# A Nanobody Against a ParB/Sulfiredoxin Domain Protein

The target is a ParB/sulfiredoxin domain-containing protein from Actinomycetota; the chain shown may be one domain of it. The binder is a 112-residue nanobody. Both are numbered sequentially along the chains below, not by an antibody scheme.

Target sequence: MVAMVDFMSLEEQVDKDFTVARRRAWLRGLVRRVWGKAGGGKLLAFQEMRRSLGASGGIARGRSTVELERIVGSDGKSDWFDERFMPLRGLSRERWKRIDRALRLGAELPPVSLYKLGDAYFVRDGHHRVSVARFHGAEWIDAEVTEFWSPRAPEAPAPAREHPTGAATALAL

Starting nanobody: EVQLVESGGGLVQAGGSLRLSCVASGIGANLNFMAWYRQPPGNERDWVATILLRTLFYADSVKGRFTVSRDNAKNTLYLQMNSLEPEDTATYYCWDMNKDIWGQGTLVTVSS

Folding the sequences together gives this model.
Amino acid sequence: MVAMVDFMSLEEQVDKDFTVARRRAWLRGLVRRVWGKAGGGKLLAFQEMRRSLGASGGIARGRSTVELERIVGSDGKSDWFDERFMPLRGLSRERWKRIDRALRLGAELPPVSLYKLGDAYFVRDGHHRVSVARFHGAEWIDAEVTEFWSPRAPEAPAPAREHPTGAATALAL
Amino acid sequence: EVQLVESGGGLVQAGGSLRLSCVASGIGANLNFMAWYRQPPGNERDWVATILLRTLFYADSVKGRFTVSRDNAKNTLYLQMNSLEPEDTATYYCWDMNKDIWGQGTLVTVSS
């Protein structure tokens, strides 16, 4: 451990977090440019997936806790983030930092809005919250889920069965 | 670089079966977001099936006759095609939707 005088203000911590998040995205982008697509993928675009799978309807499933690893894409704003939701140049630095500051102060963030297709989720609203949560290594995020149904899936969507019990976003800071 | 190589195509009588393979190789290869497409001679490319994480989707024209599976240990995607019809004649391609990489294709010809 470095000496006890190594303190940063909250604003310095938040600014460093954004800088690190941007550097992660930049490094991944560099690897992709050098090795082409072998260096990484992209966020899936919800409207392209919906159209290709013939998905329709939008059935509100209510609030649930969703694994961040199942969030694989976005409805719009796919160019704001890399495949791990780290920020690219199109993203508002100030909004990302505001959310990060709230999280570091122990505030509970409002649920994000997700679209669901099969096992996968796509961010409709709350992209910055997903990005910040991923940056801090969260496993779960609270969401309002709208499920789309494809007649081409092996079975019709089940009725809403449950909300996951009690799991909340946990952060180790 | 990730590469996809299809195999298993050939000539088969109507009512027969074939199994196609798509081997993914290279750093970063995985089978989480894969699709099968086919291109009949002289026609547009048609969607056949998709894997989105663990969920499988099939086109109506192949539902019940075709089955997608994968072997993650071998990084291999399979398309089992049963009850083949002449209308199934096409070049079959696998596609990594996340990386936007296509295989070279494998030709399936179903004779009357």

All structures here are computed models, and whether each change helps or hurts binding is likewise a computational prediction that no measurement has confirmed.

The modelled site on the target mixes nonpolar and charged surface. L44, M49, L53, V72, L117 and A120 offer greasy patches. R28, R32, K37, K42, R70 and R152 make much of the rim basic, while E83 and D119 add isolated acids.

The starting nanobody, the first baseline, meets this site mainly through CDR2. Its L52 reaches target M49 and A120, and its L53 covers target R70, V72, D119 and A120. In CDR1, F33 rests on target L44 and V72. In CDR3, N98 bonds with target K42 and I101 lies against target K37.

## L53I/T55Y

If L53I/T55Y is introduced in CDR2, the predicted verdict for binding is a large impairment, so the baseline stands. L53 sits against target R70, V72, D119 and A120, while T55 touches G118 and its side chain hydrogen-bonds to the backbone of D119. For I53 and Y55 the model finds no reliable placement. Tyrosine is much larger than threonine and may not fit, but the pair cannot be separated.

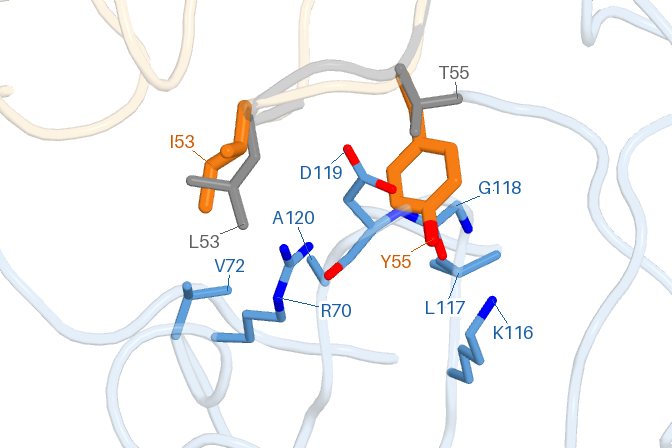
L53I/T55Y laid onto the earlier design's pose, near target R70, V72, G118, D119 and A120 (old side chains gray, new ones orange, target residues blue). The close-ups each come from a single predicted structure, whose polar contacts are dashed; a bond that most other predictions lack is treated as absent in the text.

## L53H/R54N

Engineered into the baseline, the L53H/R54N mutations in CDR2 are predicted to loosen binding to the target, and the baseline is kept. H53 touches only D119, giving up R70, V72 and A120. R54 had sat near the like-charged R70; N54 removes that clash and gains a backbone hydrogen bond to D119. The likely cost is at position 53, where a polar ring replaces a nonpolar side chain.

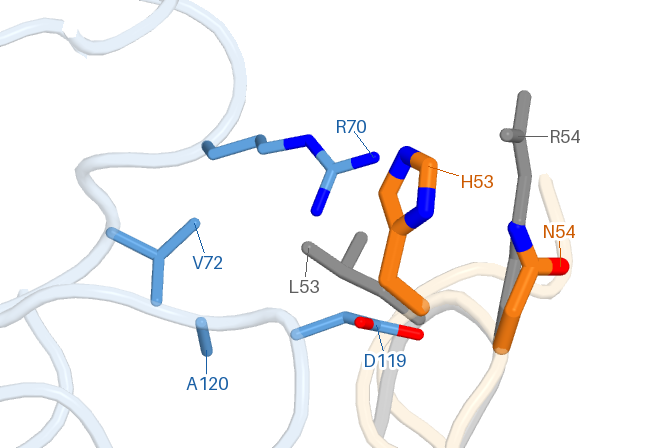
L53H/R54N beside target R70, V72, D119 and A120.

## L52E/K99N

Binding-wise, the L52E/K99N variant is predicted to be strongly impaired, and it is set aside. L52, in CDR2, contacts target M49 and A120; K99, in CDR3, only skims G40 and G41. Neither replacement can be placed with confidence. Glutamate probably suits this nonpolar pocket poorly, though N99 changes at the same time.

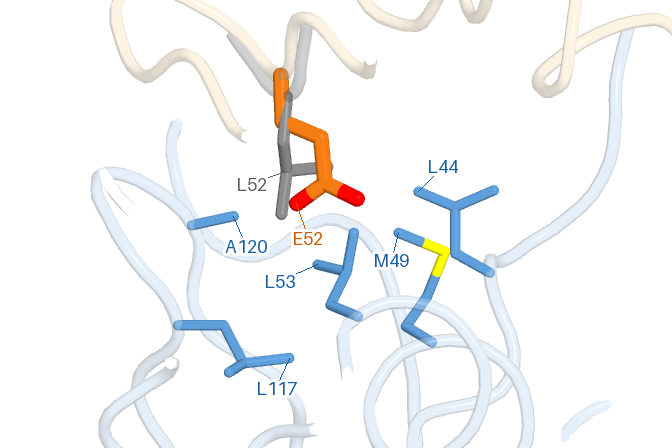
L52E laid onto the earlier design's pose, near target L44, M49, L53, L117 and A120.

## I27W/N98R

Were the binder to take on I27W/N98R, the predicted result would be an improvement in binding, and this variant becomes the baseline. I27, in CDR1, has no steady contact; W27 comes loosely near target V31, W35 and A38. In CDR3, R98 keeps the bonds of N98 to K42, adds a side-chain hydrogen bond to the backbone of V72, and covers K42 as well as G41. Arginine's greater length plausibly explains the added reach, but the two mutations share the credit.

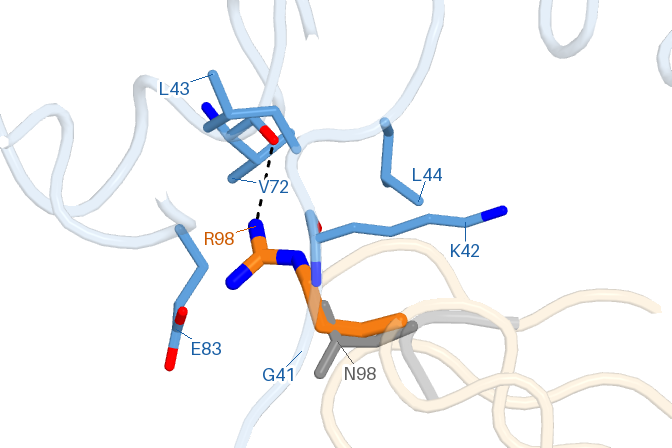
N98R among target G41, K42, L44, V72 and E83.

## W27Q/R54Y

If W27Q/R54Y is introduced, the predicted verdict for binding is no real change, so the baseline keeps W27 and R54. Q27 retains only a loose approach to target A38. In CDR2, R54 had merely grazed D119, whereas Y54 lies against both R70 and D119. The new aromatic contact may offset what is lost at position 27.

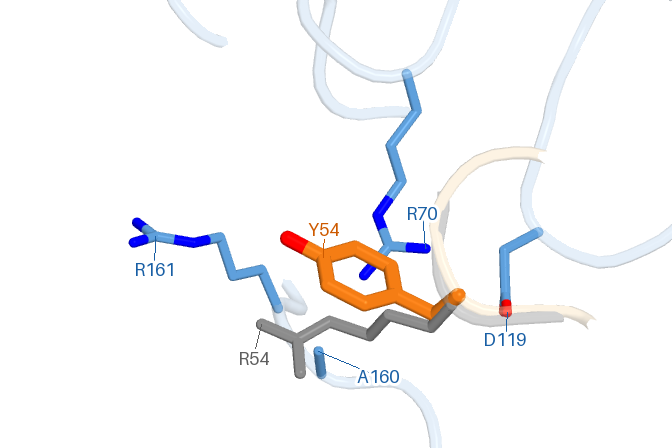
R54Y beside target R70, D119, A160 and R161.

## F33S/R98Q

Engineered into the baseline, the F33S/R98Q mutations are predicted to leave binding about as it was, and they are not carried forward. S33 falls back to a faint touch on target L44, losing V72. Q98 gives up its packing against G41 and K42 but gains L44, and its side chain still hydrogen-bonds to the backbones of K42 and V72. Those surviving bonds may be what limits the damage.

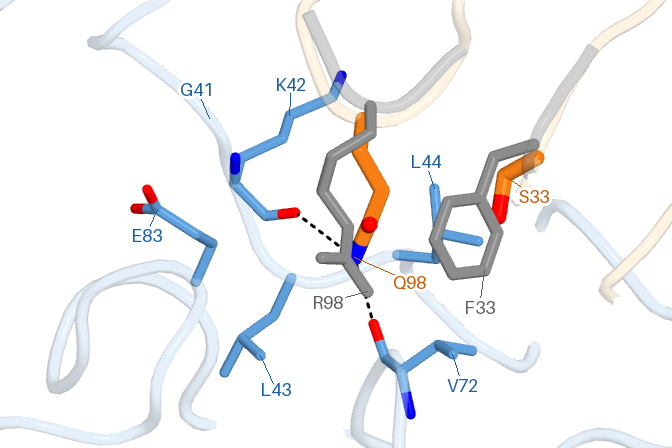
F33S/R98Q near target G41, K42, L44, V72 and E83.

## R98S/I101P

Binding-wise, the R98S/I101P variant is predicted to be impaired, and the baseline stands. Both residues are in CDR3. S98 keeps backbone bonding with target G41 and K42 but loses every side-chain contact of R98, while P101 leaves K37 uncovered. Serine is probably too short to replace arginine here; the share owed to proline is unknown.

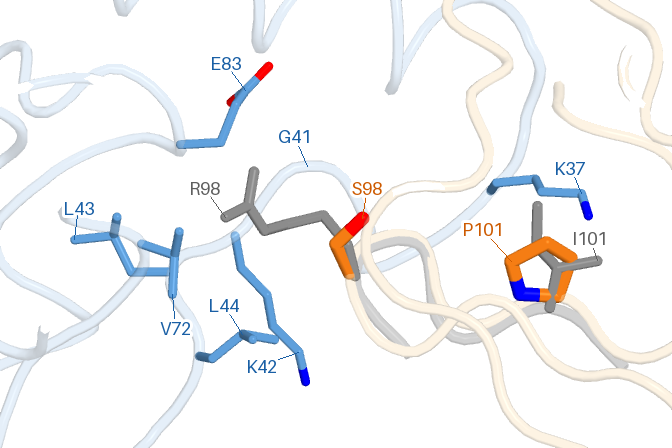
R98S/I101P near target K37, G41, K42, V72 and E83.

## F33N/T55D

Were the binder to take on F33N/T55D, the predicted result would be a loss of binding, and the variant is dropped. N33 only hovers near target L44 and V72. D55 preserves T55's contact with G118 and its bond to the backbone of D119, but sets a second negative charge beside D119. That repulsion may outweigh small gains elsewhere, including a new contact from E1 to target A38.

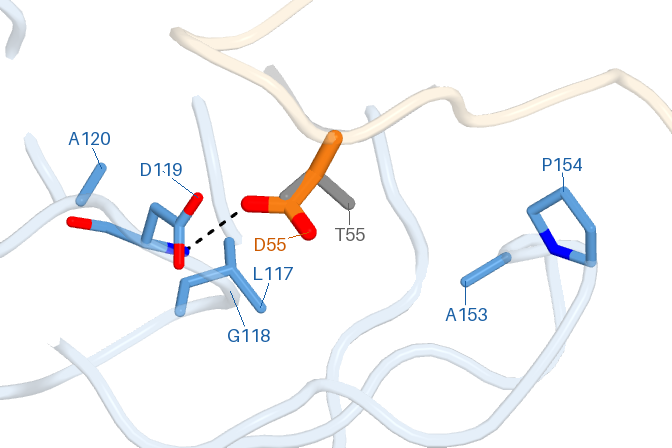
T55D near target G118, D119, A120, A153 and P154.

## T55M/L56W

If T55M/L56W is introduced, the predicted verdict for binding is a large impairment, leaving the baseline unchanged. T55 makes a compact, polar contact with target G118 and D119; its neighbor L56 lies loosely by R152, A153 and P154. The model cannot settle either new side chain. Both are bulkier than the originals, so crowding is a reasonable suspicion, with no way to tell which matters more.

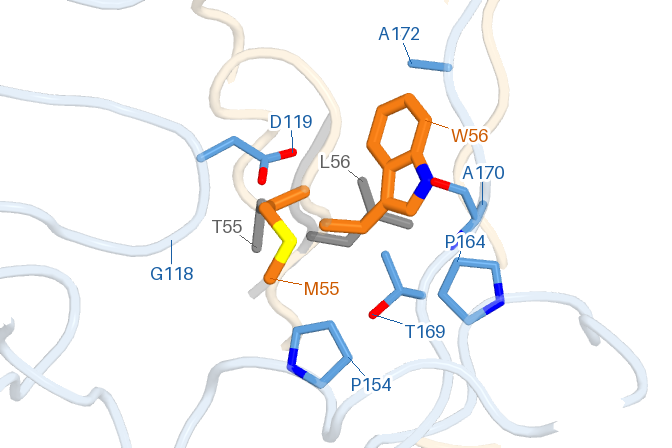
T55M/L56W near target G118, D119, P154 and A172.

## Y58L/R98Y

Engineered into the baseline, the Y58L/R98Y mutations are predicted to loosen binding to the target greatly, and they are rejected. L58, in CDR2, keeps the backbone-to-backbone bond with target R152. Y98 touches G41 and E83 but loses all of R98's hydrogen bonds with K42 and V72. Those lost bonds are the clearest change, though a contribution from position 58 cannot be excluded.

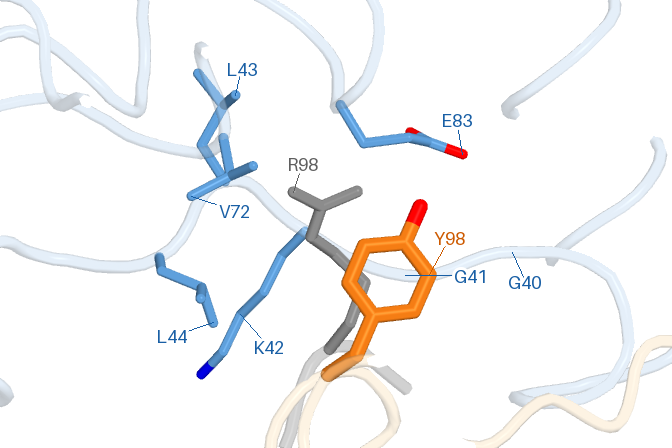
R98Y among target G41, K42, L44, V72 and E83.

## W27I/F33H

Binding-wise, the W27I/F33H variant is predicted to be impaired, so W27 and F33 stay. I27 has no steady contact, and H33 holds V72 but not L44. R98 shifts too, gaining L44 and E83 while leaving G41, and L52 loses M49 and L117. With less nonpolar cover at both CDR1 positions, the losses may add up.

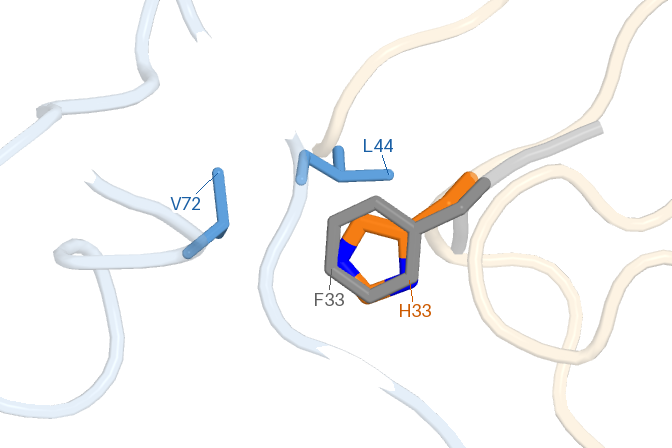
F33H beside target L44 and V72.

## K99E/I101L

Were the binder to take on K99E/I101L, the predicted result would be an improvement in binding, and this variant becomes the baseline. K99 had only brushed target K37, G40 and G41. E99 forms a salt bridge with R32, and its side chain hydrogen-bonds to the backbone of G41. L101 loses I101's steady contact with K37. Reversing the charge at 99 suits this basic surface and is the likelier source of the gain, though the mutations were not tested apart.

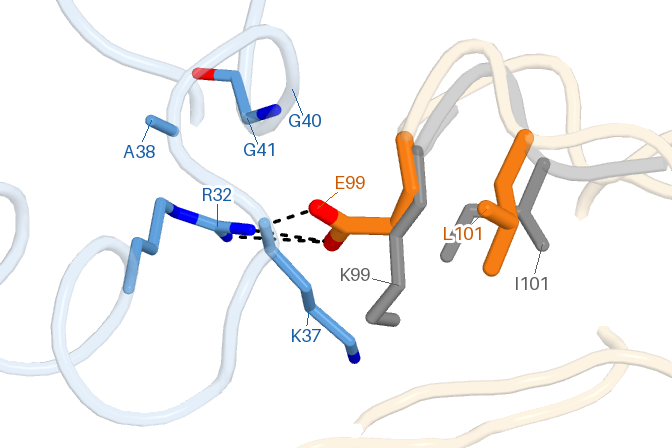
K99E/I101L near target R32, K37, G40 and G41.

## N32D/L56P

If N32D/L56P is introduced, the predicted verdict for binding is no real change, and the baseline is retained. Position 32, in CDR1, touches nothing steadily before or after. P56 settles on target P154, which L56 had only approached, and nearby F57 gains R152. The contacts gained are modest and seem to lie at the margin of the interface.

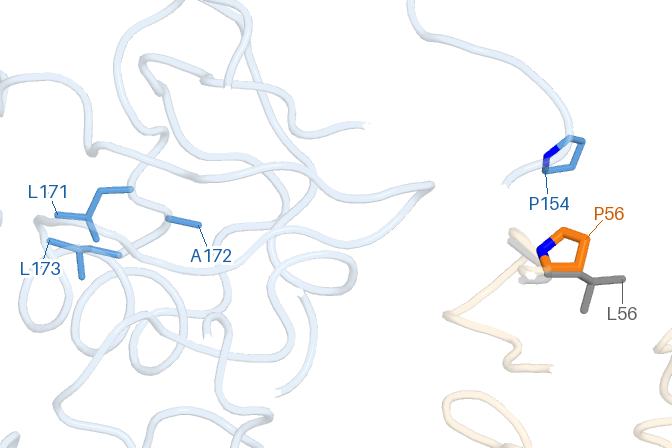
L56P near target P154, L171, A172 and L173.

## T50I/R54Y

Engineered into the baseline, the T50I/R54Y mutations are predicted to preserve binding to the target, and they are not adopted. I50 rests on target L53 just as T50 did. R54 now has a salt bridge and a backbone hydrogen bond with D119, despite the nearby positive charge of R70; Y54 exchanges these for packing against both residues. An aromatic ring may simply be a fair substitute for the charge here.

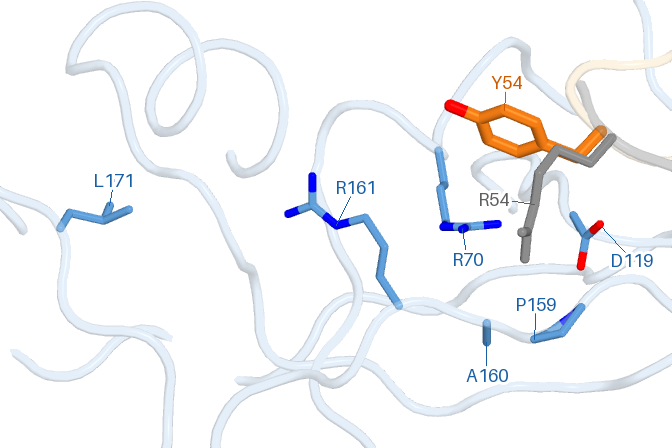
R54Y beside target R70, D119, A160 and R161.

## L52F/Y58P

Binding-wise, the L52F/Y58P variant is predicted to be severely impaired, and the baseline stands. L52 contacts target M49, L117 and A120, and Y58 bonds backbone to backbone with R152. Neither new residue has a dependable position in the model. Phenylalanine is nonpolar but larger than leucine, so it may overfill the pocket; proline's part is unresolved.

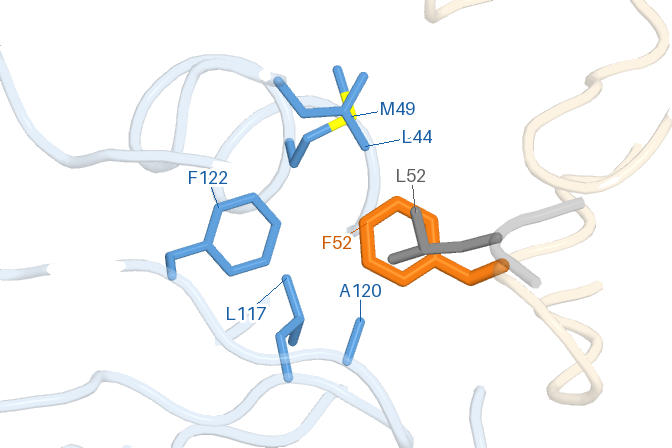
L52F near target L44, M49, L117, A120 and F122.

## T50Q/R98N

Were the binder to take on T50Q/R98N, the predicted result would be a large loss of binding, and R98 is kept. Q50 still touches target L53. N98 keeps only a backbone bond with G41, losing the side-chain hydrogen bonds to the backbones of K42 and V72 and the contact with E83. Asparagine's shorter side chain offers a likely reason, although Q50 may contribute.

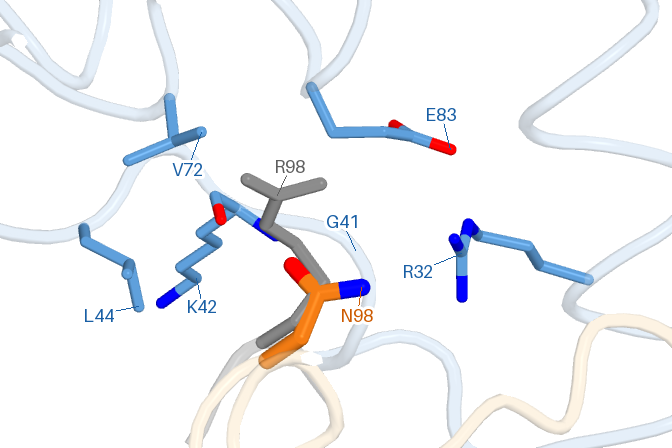
R98N among target R32, G41, K42, V72 and E83.

## F33L/E99D

If F33L/E99D is introduced, the predicted verdict for binding is an improvement, and this variant becomes the baseline. L33 still covers target L44 and V72. D99 keeps the salt bridge with R32 and the bond to the backbone of G41, and adds a salt bridge with K37. Two contacts disappear elsewhere, L52 with M49 and a backbone bond between R98 and K42. The extra charge pairing may outweigh them, but F33L could also help.

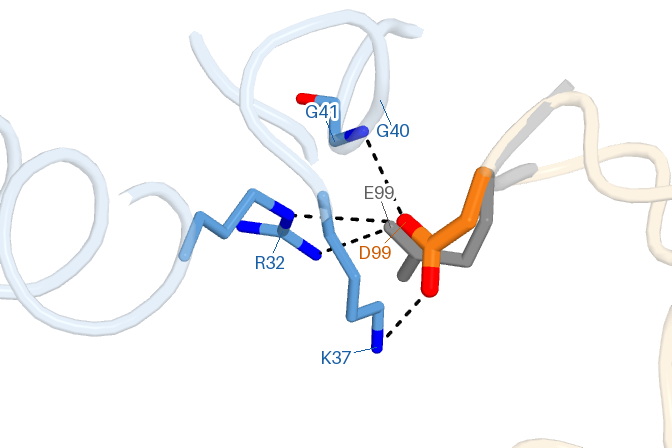
E99D beside target R32, K37, G40 and G41.

## L53V/T55D

Engineered into the baseline, the L53V/T55D mutations are predicted to loosen binding to the target severely, and the baseline is unchanged. V53 keeps D119 and A120 but loses R70 and V72. D55 holds G118 and the backbone of D119, yet loses T55's other hydrogen bonds with D119. Valine's smaller side chain and the added negative charge are both plausible causes.

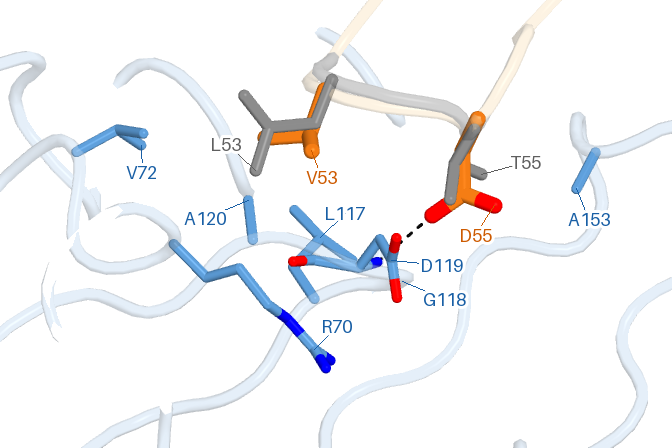
L53V/T55D near target R70, V72, G118, D119 and A120.

## The Resulting Design

The best design overall carries I27W, F33L, N98R, K99D and I101L, and is predicted to bind far better than the starting nanobody.

Final nanobody: EVQLVESGGGLVQAGGSLRLSCVASGWGANLNLMAWYRQPPGNERDWVATILLRTLFYADSVKGRFTVSRDNAKNTLYLQMNSLEPEDTATYYCWDMRDDLWGQGTLVTVSS

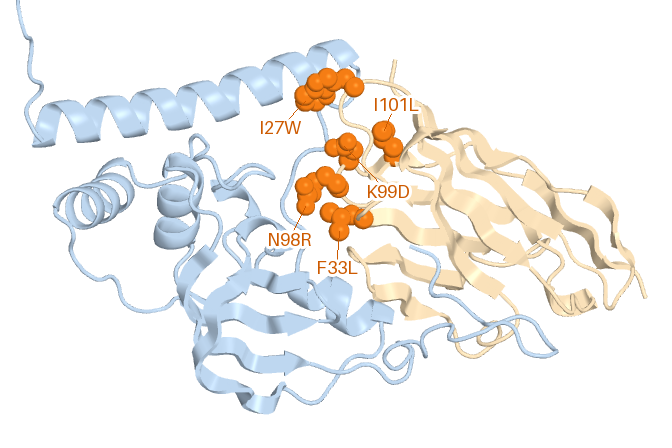
The whole final complex, with the target pale blue, the binder pale orange, and the side chains that differ from the start shown as orange spheres.

## What This Target Wants from a Binder

The predictions favor a leucine-rich CDR2 core. Leucine at 52 and 53 fits the nonpolar surface around target V72, L117 and A120, and every replacement tried at either position came with a predicted loss. Position 55 favors a small, uncharged polar residue: the variants with tyrosine, methionine or aspartate all fared worse, though never alone.

Around target R32 and K37, an acid at 99 is favored, with aspartate predicted to do at least as well as glutamate. At 98, a long side chain that can hydrogen-bond to the backbones of K42 and V72 looks best. Arginine serves well and glutamine seemed tolerable, while serine, asparagine and tyrosine appeared in weaker variants.

CDR1 evidence is softer. Leucine or phenylalanine at 33 suits target L44 and V72, yet serine was tolerated in one pairing. Tryptophan at 27 accompanies a gain, but glutamine there cost little beside R54Y. Position 54 accepts arginine or tyrosine, and 56 seems to accept proline.

What to avoid, on these predictions, is charge or excess bulk at 52, bulk or negative charge at 55, and short side chains at 98. Since the mutations were made in pairs, each of these lessons remains an inference until the changes are tested singly.